Student: The target is an MmcQ-like protein from Bacillales: MVTTDDVRDLALSLSETEEHEHLGKLSFRVRNKIFAVIQPDGVSVAMKTTHDNREAYTSIAPEVFRVPDSFAKLSFMMVRIDRINQKEFGDLLIQAWKLVSPKKLVKAYSESCNR

The starting nanobody, numbered sequentially along its chain, is: QGQLVESGGGLVQPGGSLRLSCADAGDDYEFIYEAWYRQAPGKERELVARIDDEGSTTYADFVKGRFTISRDNAKSTLYLQMNSLKPEDTAMYYCARLSRDPVTGSLYLYWGQGTRVTVSA

This is the structural model for those sequences.
């Protein structure tokens, strides 16, 4: 199980991530590009993704991942953090961060991880 | 090229059992989820059961305890034990695997070709 504190801790550990509050939602951004938004319900996080990836996630785990109608033209999906394990969530959040980050920042991250 | 190969389908009477198998696609990527889907004629493909990389399982409501998903990690083989089969279980059954390249982080969703399950009196 993943908590909203887990989300904040991991997001803020990623380079150049800034936390912003807007309309009761807590967003995480790199250079003003949003990659994750904690929802007011405390169990949902909107996460940056690709349309192909969200189709894969929603197909394989529809009770964890969904695409609200309002997201139809956005590259985001909704994730139930109370229904996902910490390893999977961490990997997903890092991928979301990579999607909004400059290539040099992503490359530096990959090299520091030693794989 | 990652491919999944299903086996174990067939014709069975109501109340019968089948065990489906899905052999690994041959890539070395970490799996995130593996799942069984089914599609009956004229219907959309639907999730039957899912297992994650920590062994946690989820079942569609229609399964109602009749099916069991499992994985043999040493053989990289996914199974679906299907008991108490009903005519409405008649469908093409597909396995799926969501994997991540640990170097690039890219996601890959692999599908099998499907195996036919027919439940009829």
């Amino acid at each position: 199980m993943v908590t909203t504190d887990d989300v904040r801790d991991l997001a803020l550990s990623l380079s150049e991530t800034e936390e912003h509050e807007h309309l009761g939602k807590l967003s995480f951004r790199v250079r003003n590009k949003i990659f994750a938004v904690i929802q007011p319900d405390g169990v949902s996080v909107a996460m940056k993704t690709t349309h192909d990836n969200r189709e894969a996630y929603t197909s394989i785990a529809p009770e964890v991942f969904r695409v609200p109608d309002s997201f139809a033209k956005l590259s985001f999906m909704m994730v139930r953090i109370d229904r996902i394990n910490q390893k999977e969530f961490g990997d997903l959040l890092i991928q979301a961060w990579k999607l909004v980050s400059p290539k040099k920042l992503v490359k530096a991250y990959s090299e520091s991880c030693n794989r | 090229q990652g491919q999944l190969v299903e086996s174990g389908g067939g014709l069975v009477q109501p109340g019968g059992s089948l065990r489906l198998s899905c052999a690994d696609a041959g890539d070395d990527y970490e799996f995130i989820y593996e799942a069984w889907y089914r599609q009956a004629p004229g219907k959309e493909r639907e999730l039957v059961a899912r297992i994650d990389d920590e062994g946690s399982t989820t079942y569609a409501d229609f399964v109602k305890g009749r099916f069991t998903i499992s994985r043999d990690n040493a053989k990289s083989t996914l199974y679906l034990q299907m008991n108490s089969l009903k005519p409405e279980d008649t469908a093409m059954y597909y396995c799926a695997r969501l994997s991540r390249d640990p170097v690039t982080g890219s996601l890959y969703l692999y599908w099998g070709q499907g195996t036919r399950v027919t439940v009829s009196a």

The structures are computed, and every effect on binding is a prediction drawn from them, not a measurement.

The first round is R100Y, in CDR3. The binder's Arg100 forms a salt bridge with target Asp91 but also lies near the positive charge of target Lys87. How does tyrosine fare?

Tutor: It brings a large predicted loss, so the starting design remains the incumbent. The mutant has no reliable placement on the target from which to read contacts. The bridge to Asp91 probably matters more than any repulsion from Lys87.

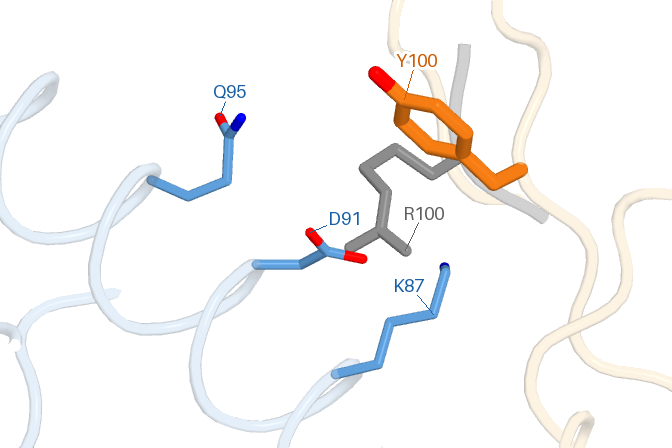
R100Y is shown with the old side chain in gray, the new one in orange, and target Lys87, Asp91 and Gln95 in blue. Only one of the repeated predictions is pictured each time, with dashes for its possible hydrogen bonds; the text counts only contacts that most of the models share.

Student: In CDR1, Tyr33 rests against target Ile60, Ala61 and Phe65. What does Y33F do?

Tutor: The result is a predicted loss, and the binding geometry becomes uncertain. Phenylalanine keeps the ring and lacks only the hydroxyl, which suggests that the polar tip contributes.

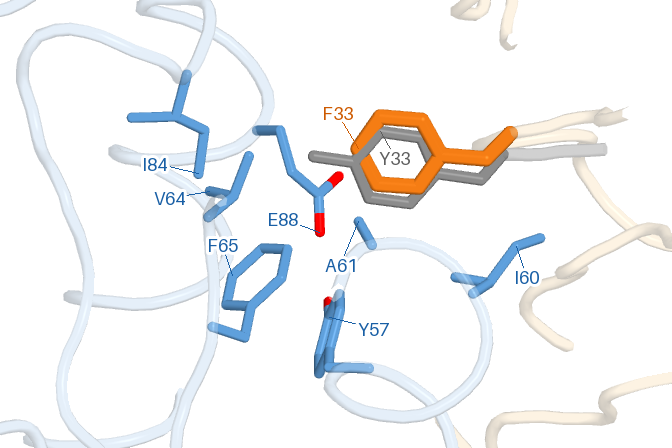
Y33F is shown among target Tyr57, Ile60, Ala61, Phe65 and Glu88.

Student: Thr104 in CDR3 has no lasting contact with the target. What about T104W?

Tutor: That is a predicted loss, with no dependable model of the complex. The bulky indole might disturb the loop's shape, but no contact accounts for the result.

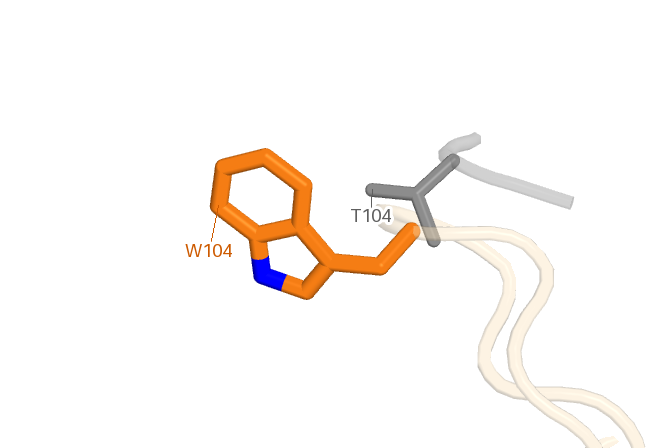
T104W is shown with no target residue near enough to draw.

Student: Ser106, in the same loop, also lacks a steady partner. How does S106K compare?

Tutor: It gives a predicted gain and becomes the incumbent. Lys106 only grazes target Asn53, while the binder's Glu30 loses its salt bridge to target Lys87. These contacts do not explain the gain, though a positive charge may suit this part of the surface.

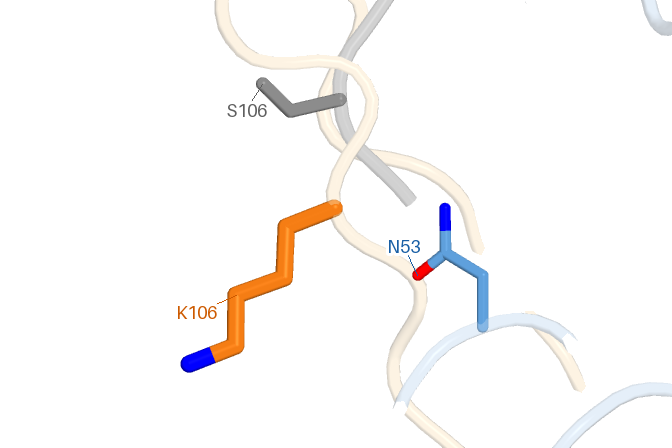
S106K is shown beside target Asn53.

Student: In this incumbent, the binder's Tyr33 meets target Ile60, Ala61, Phe65 and Glu88, with a hydrogen bond to that glutamate. What happens with Y33N?

Tutor: A large predicted loss follows, and the mutant cannot be placed with confidence. Asparagine can form hydrogen bonds, but it is probably too short and polar to cover this mostly hydrophobic patch.

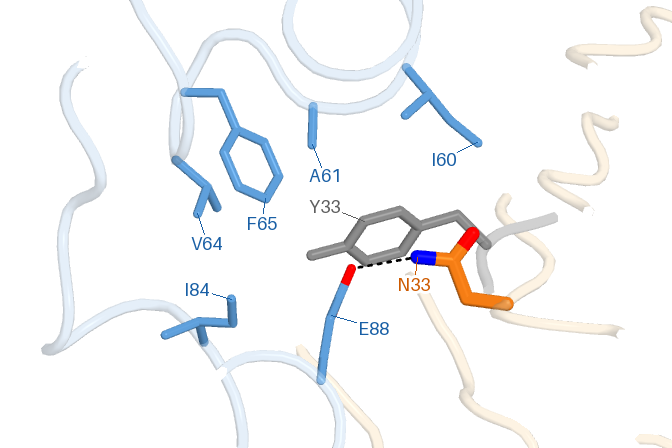
Y33N is shown among target Ile60, Ala61, Phe65 and Glu88.

Student: The binder's Asp53, in CDR2, hydrogen-bonds to target Asn85 and forms a salt bridge with target Lys87. What comes of D53S?

Tutor: A predicted gain, so Ser53 is carried forward with Lys106. Serine only brushes Asn85, and the binder's Tyr33 picks up packing against target Tyr57. In the starting design, Asp53 sits near target Glu88, so removing a negative charge may help. Aspartate may also pay more to shed water than its contacts return.

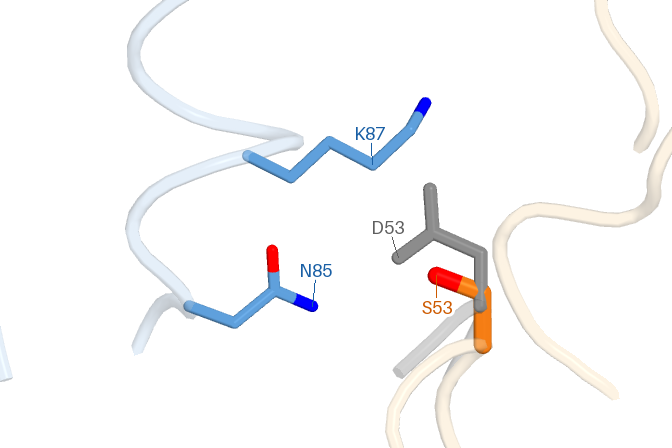
D53S is shown with target Asn85 and Lys87.

Student: Arg50 in CDR2 lies against target Ile60 and Ala61, hydrogen-bonds to the Ile60 backbone and pairs with target Glu63. And R50V?

Tutor: The mutation is a predicted loss. Valine retains only a light touch on Ile60. Elsewhere, the binder's Tyr37 loses its hydrogen bond to the Ile60 backbone, and its Gly105 and Leu107 lose their backbone bonds to target Asn53. Arginine's reach and charge seem to help seat the whole binder.

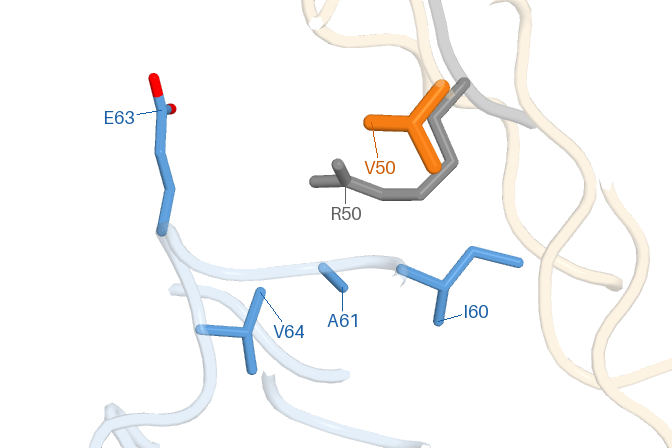
R50V is shown with target Ile60, Ala61, Glu63 and Val64.

Student: Thr58, also in CDR2, just reaches target Glu63. Does T58V matter?

Tutor: Predicted binding is essentially unchanged, and the incumbent stays. Valine is similar in shape and makes the same marginal contact, so the threonine hydroxyl appears to add little.

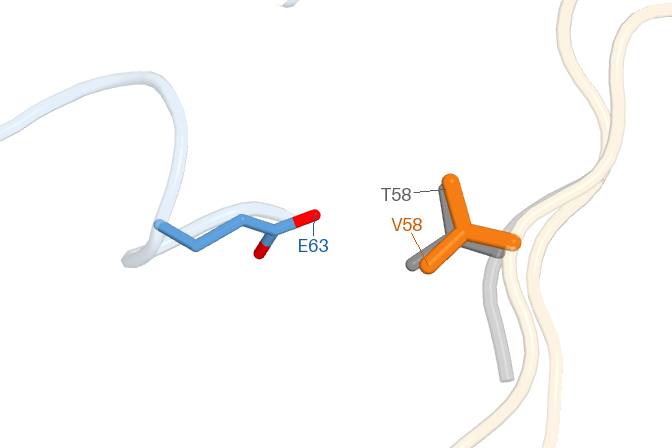
T58V is shown beside target Glu63.

Student: The binder's Lys106 makes only glancing contact with target Asn53. What does K106A do?

Tutor: It causes a large predicted loss. Alanine has no steady partner, the backbone bonds from binder Gly105 and Leu107 to Asn53 disappear, and Leu107 leaves target Ala56. The binder's Arg100 adds packing against target Asp91 but comes near the like charge of target Lys87. Lysine may help position CDR3, even while touching little itself.

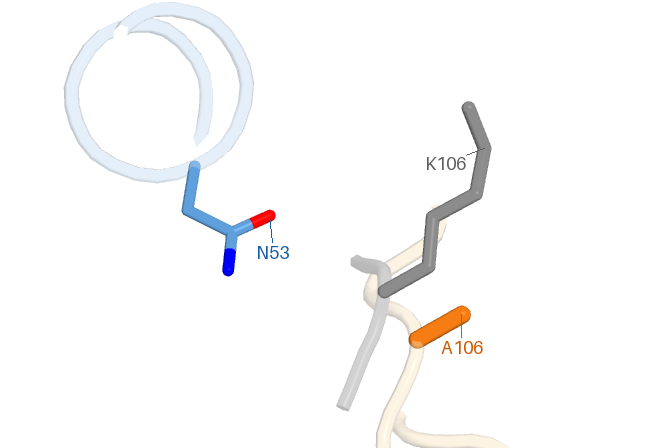
K106A is shown beside target Asn53.

Student: What about S99V, at a CDR3 position with no consistent target contact?

Tutor: Neither a gain nor a loss is predicted, so Ser99 stays. Valine does not engage the target either, and the loop apparently tolerates both side chains.

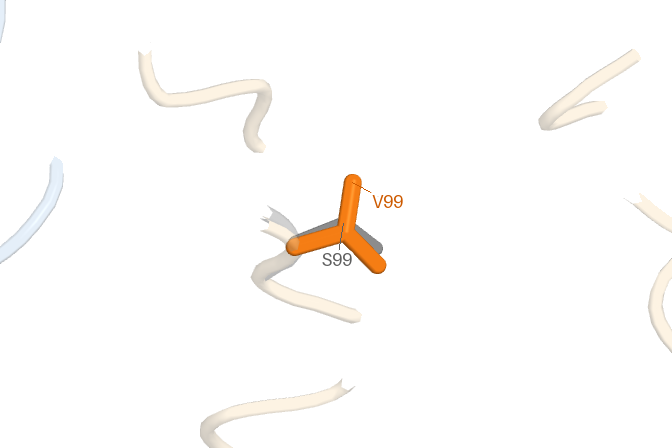
S99V is shown with no target residue within drawing range.

Student: Leu107 in CDR3 nestles against target Asn53, Ala56 and Tyr57, and its backbone hydrogen-bonds to Asn53. How does L107D fare?

Tutor: The predicted loss is large, and no trustworthy arrangement of the complex emerges. A carboxylate is costly to bury without a countercharge, and it is probably a poor replacement for leucine against this helix.

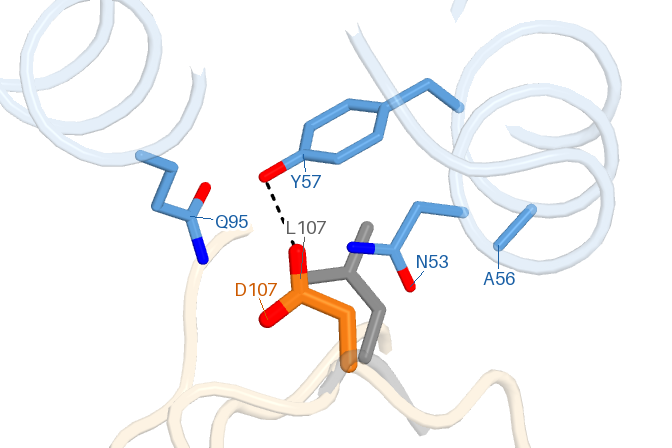
L107D is shown with target Asn53, Ala56, Tyr57 and Gln95.

Student: Back at the binder's Lys106, which skims target Asn53, what happens with K106L?

Tutor: This too is a large predicted loss. Leucine finds no stable contact. As with alanine, binder Gly105 and Leu107 lose their backbone bonds to Asn53, and Leu107 loses its packing on target Ala56. Bulk alone does not seem to replace lysine, which points toward its charge or polarity.

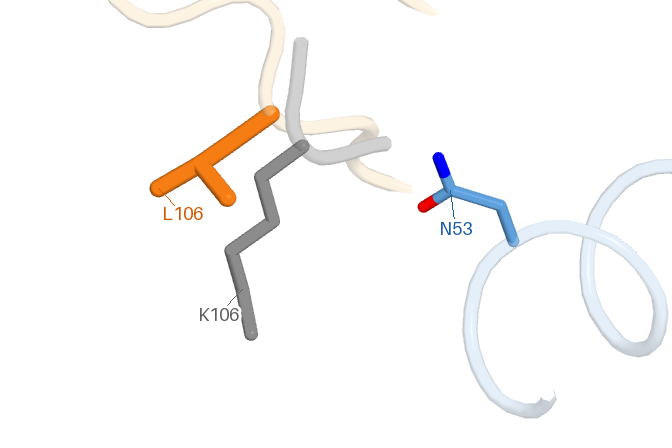
K106L is shown next to target Asn53.

Student: Glu54 in CDR2 leans on target Asn85. What does reversing its charge with E54R do?

Tutor: The prediction stays about level, and the incumbent is retained. Arginine also rests on Asn85, while the binder's Tyr33 loses contact with target Tyr57. The sign of the charge seems unimportant here.

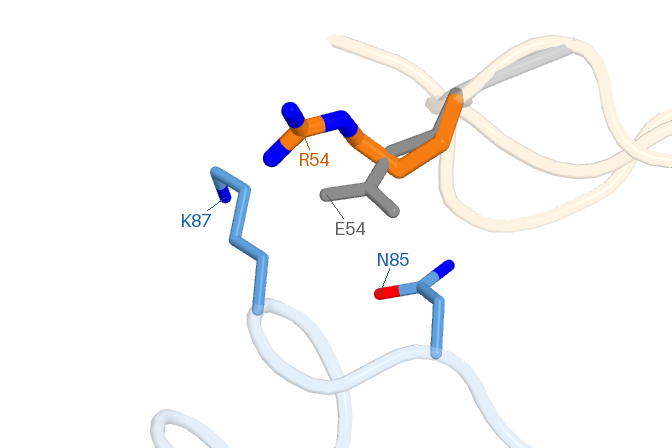
E54R is shown with target Asn85 and Lys87.

Student: The binder's Leu107 still touches target Asn53, Ala56 and Tyr57, with its backbone bonded to Asn53. How about L107V?

Tutor: That yields a predicted gain, and Val107 joins Ser53 and Lys106 in the incumbent. Valine gives up Ala56 but keeps the backbone bond and the packing on Asn53 and Tyr57. The binder's Leu98 now reaches Ala56, and its Ile32 meets Tyr57 as its Tyr33 loses that contact. A smaller nonpolar side chain may let its neighbors settle better against the helix.

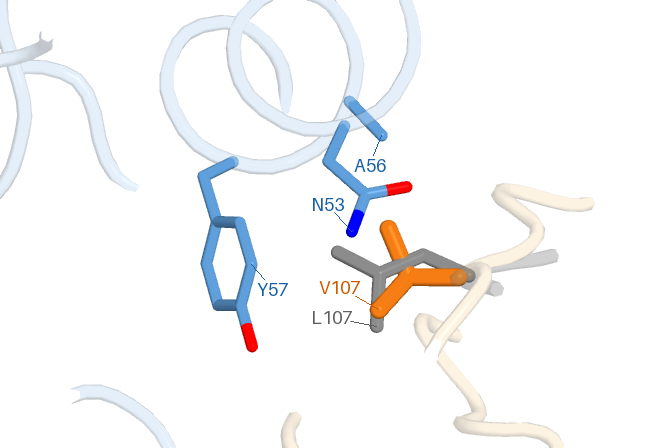
L107V is shown with target Asn53, Ala56 and Tyr57.

Student: In this incumbent, the binder's Lys106 forms a salt bridge with the target's Asp52. What if K106S restores the starting residue?

Tutor: The reversal produces a predicted loss. Serine lacks the bridge and makes only faint contact with target Asn53. Lysine is now favored over serine in two backgrounds, plausibly because of attraction to Asp52, although the bridge itself appears only in this one.

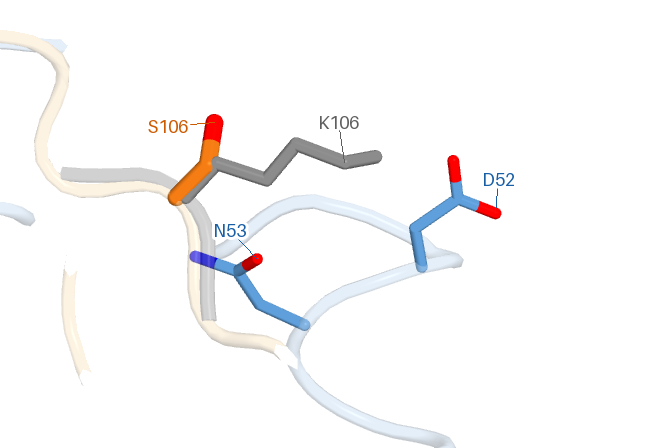
K106S is shown with target Asp52 and Asn53.

Student: And E54T, where the binder's glutamate sits against target Asn85?

Tutor: There is no appreciable predicted change, so Glu54 remains. Threonine keeps the Asn85 contact, though the binder's Tyr33 loses its packing on target Ala61. Negative, positive and neutral side chains all appear to serve at position 54.

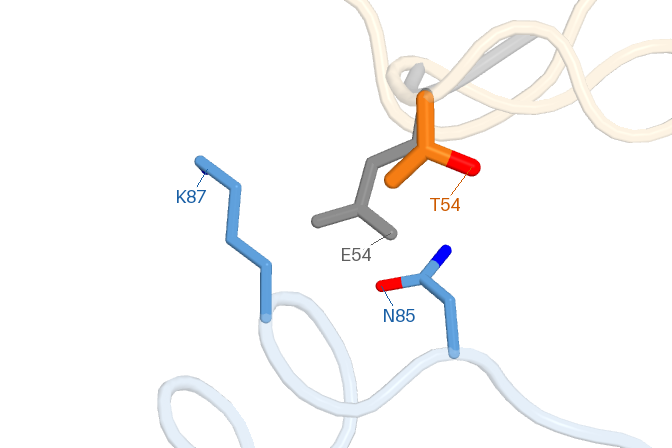
E54T is shown near target Asn85 and Lys87.

Student: The binder's Arg100 now hydrogen-bonds to target Tyr57 and forms salt bridges with target Glu88 and Asp91. What follows from R100A?

Tutor: A large predicted loss. Alanine holds no steady contact, so all those interactions go. Since both tyrosine and alanine fare badly here, this acidic patch probably calls for a long, positively charged partner.

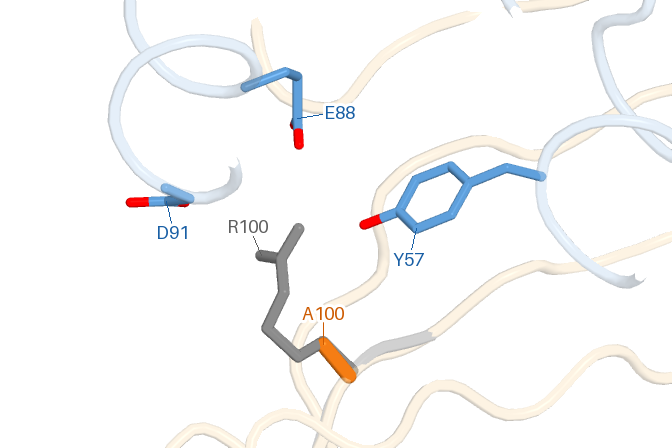
R100A is shown with target Tyr57, Glu88 and Asp91.

Student: The binder's Tyr33 covers target Ile60, Ala61 and Phe65. How does Y33K compare?

Tutor: It comes out as a large predicted loss. Lysine touches Ile60 and Ala61 and forms a salt bridge with target Glu88, but it misses Phe65. Meanwhile, the binder's Arg100 loses its bonds to target Tyr57 and Glu88, and the binder's own Asp52 ends up near the like charge of Glu88. The new bridge may simply take Arg100's partner while sacrificing aromatic packing.

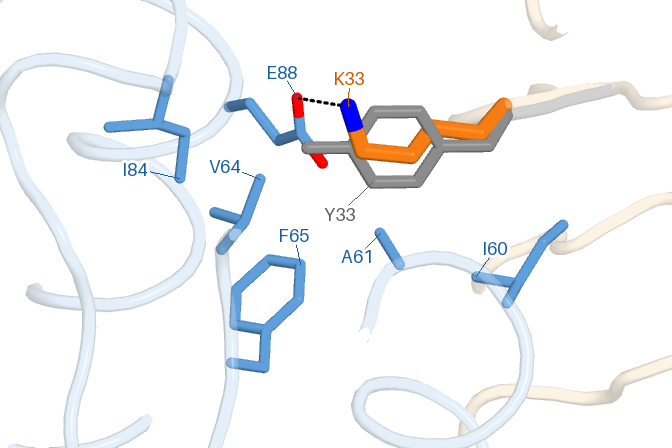
Y33K is shown among target Ile60, Ala61, Phe65 and Glu88.

Student: What about Y33I, replacing that same ring against target Ile60, Ala61 and Phe65?

Tutor: Isoleucine gives a predicted loss. It keeps only Ile60, which the binder's Ala96 now also touches. The nonpolar replacements at position 33 cost less than asparagine or lysine, suggesting that hydrophobic packing matters most and that tyrosine's shape and hydroxyl add to it.

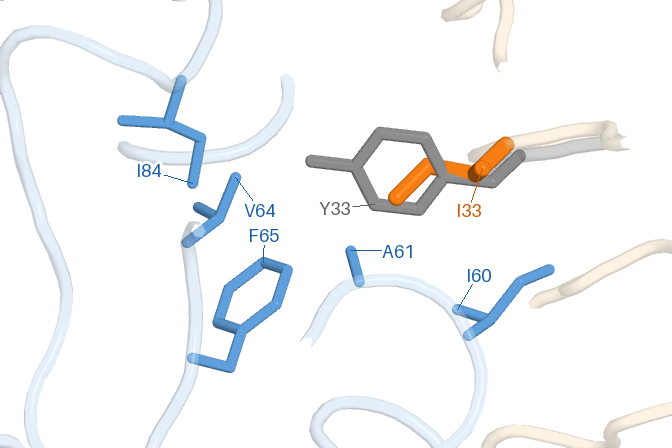
Y33I is shown among target Ile60, Ala61, Val64, Phe65 and Ile84.

Student: Which design ranks highest overall?

Tutor: The incumbent carrying D53S, S106K and L107V. It shows a large predicted gain over the start, and its interface is modeled with confidence. Its sequence is: QGQLVESGGGLVQPGGSLRLSCADAGDDYEFIYEAWYRQAPGKERELVARIDSEGSTTYADFVKGRFTISRDNAKSTLYLQMNSLKPEDTAMYYCARLSRDPVTGKVYLYWGQGTRVTVSA

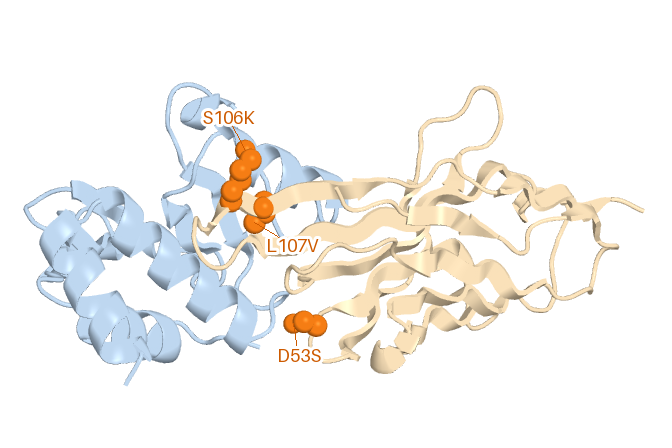
The whole final complex is shown with the target in pale blue, the binder in pale orange, and the side chains changed by D53S, S106K and L107V as orange spheres.

Student: What does this target want from a binder?

Tutor: The predictions favor nonpolar cover over target Ala56, Tyr57, Ile60, Ala61 and Phe65. On the binder, that means tyrosine at 33 and a compact hydrophobic residue such as valine at 107. Its Ile32, Ala35, Leu98 and Leu109 share the packing, and its Tyr37 bonds to the target backbone, though no round tests those positions.

Around that patch, the predictions favor long, positive binder side chains: Arg50 for target Glu63, Arg100 for target Glu88 and Asp91, and Lys106 for target Asp52. They also favor keeping the CDR3 backbone bonded to target Asn53. Serine is preferred to aspartate at binder position 53, while 54, 58 and 99 tolerate the mutations tried.

They argue against removing any of those three positive charges, replacing Tyr33 even to add a salt bridge, or putting aspartate at 107 or tryptophan at 104.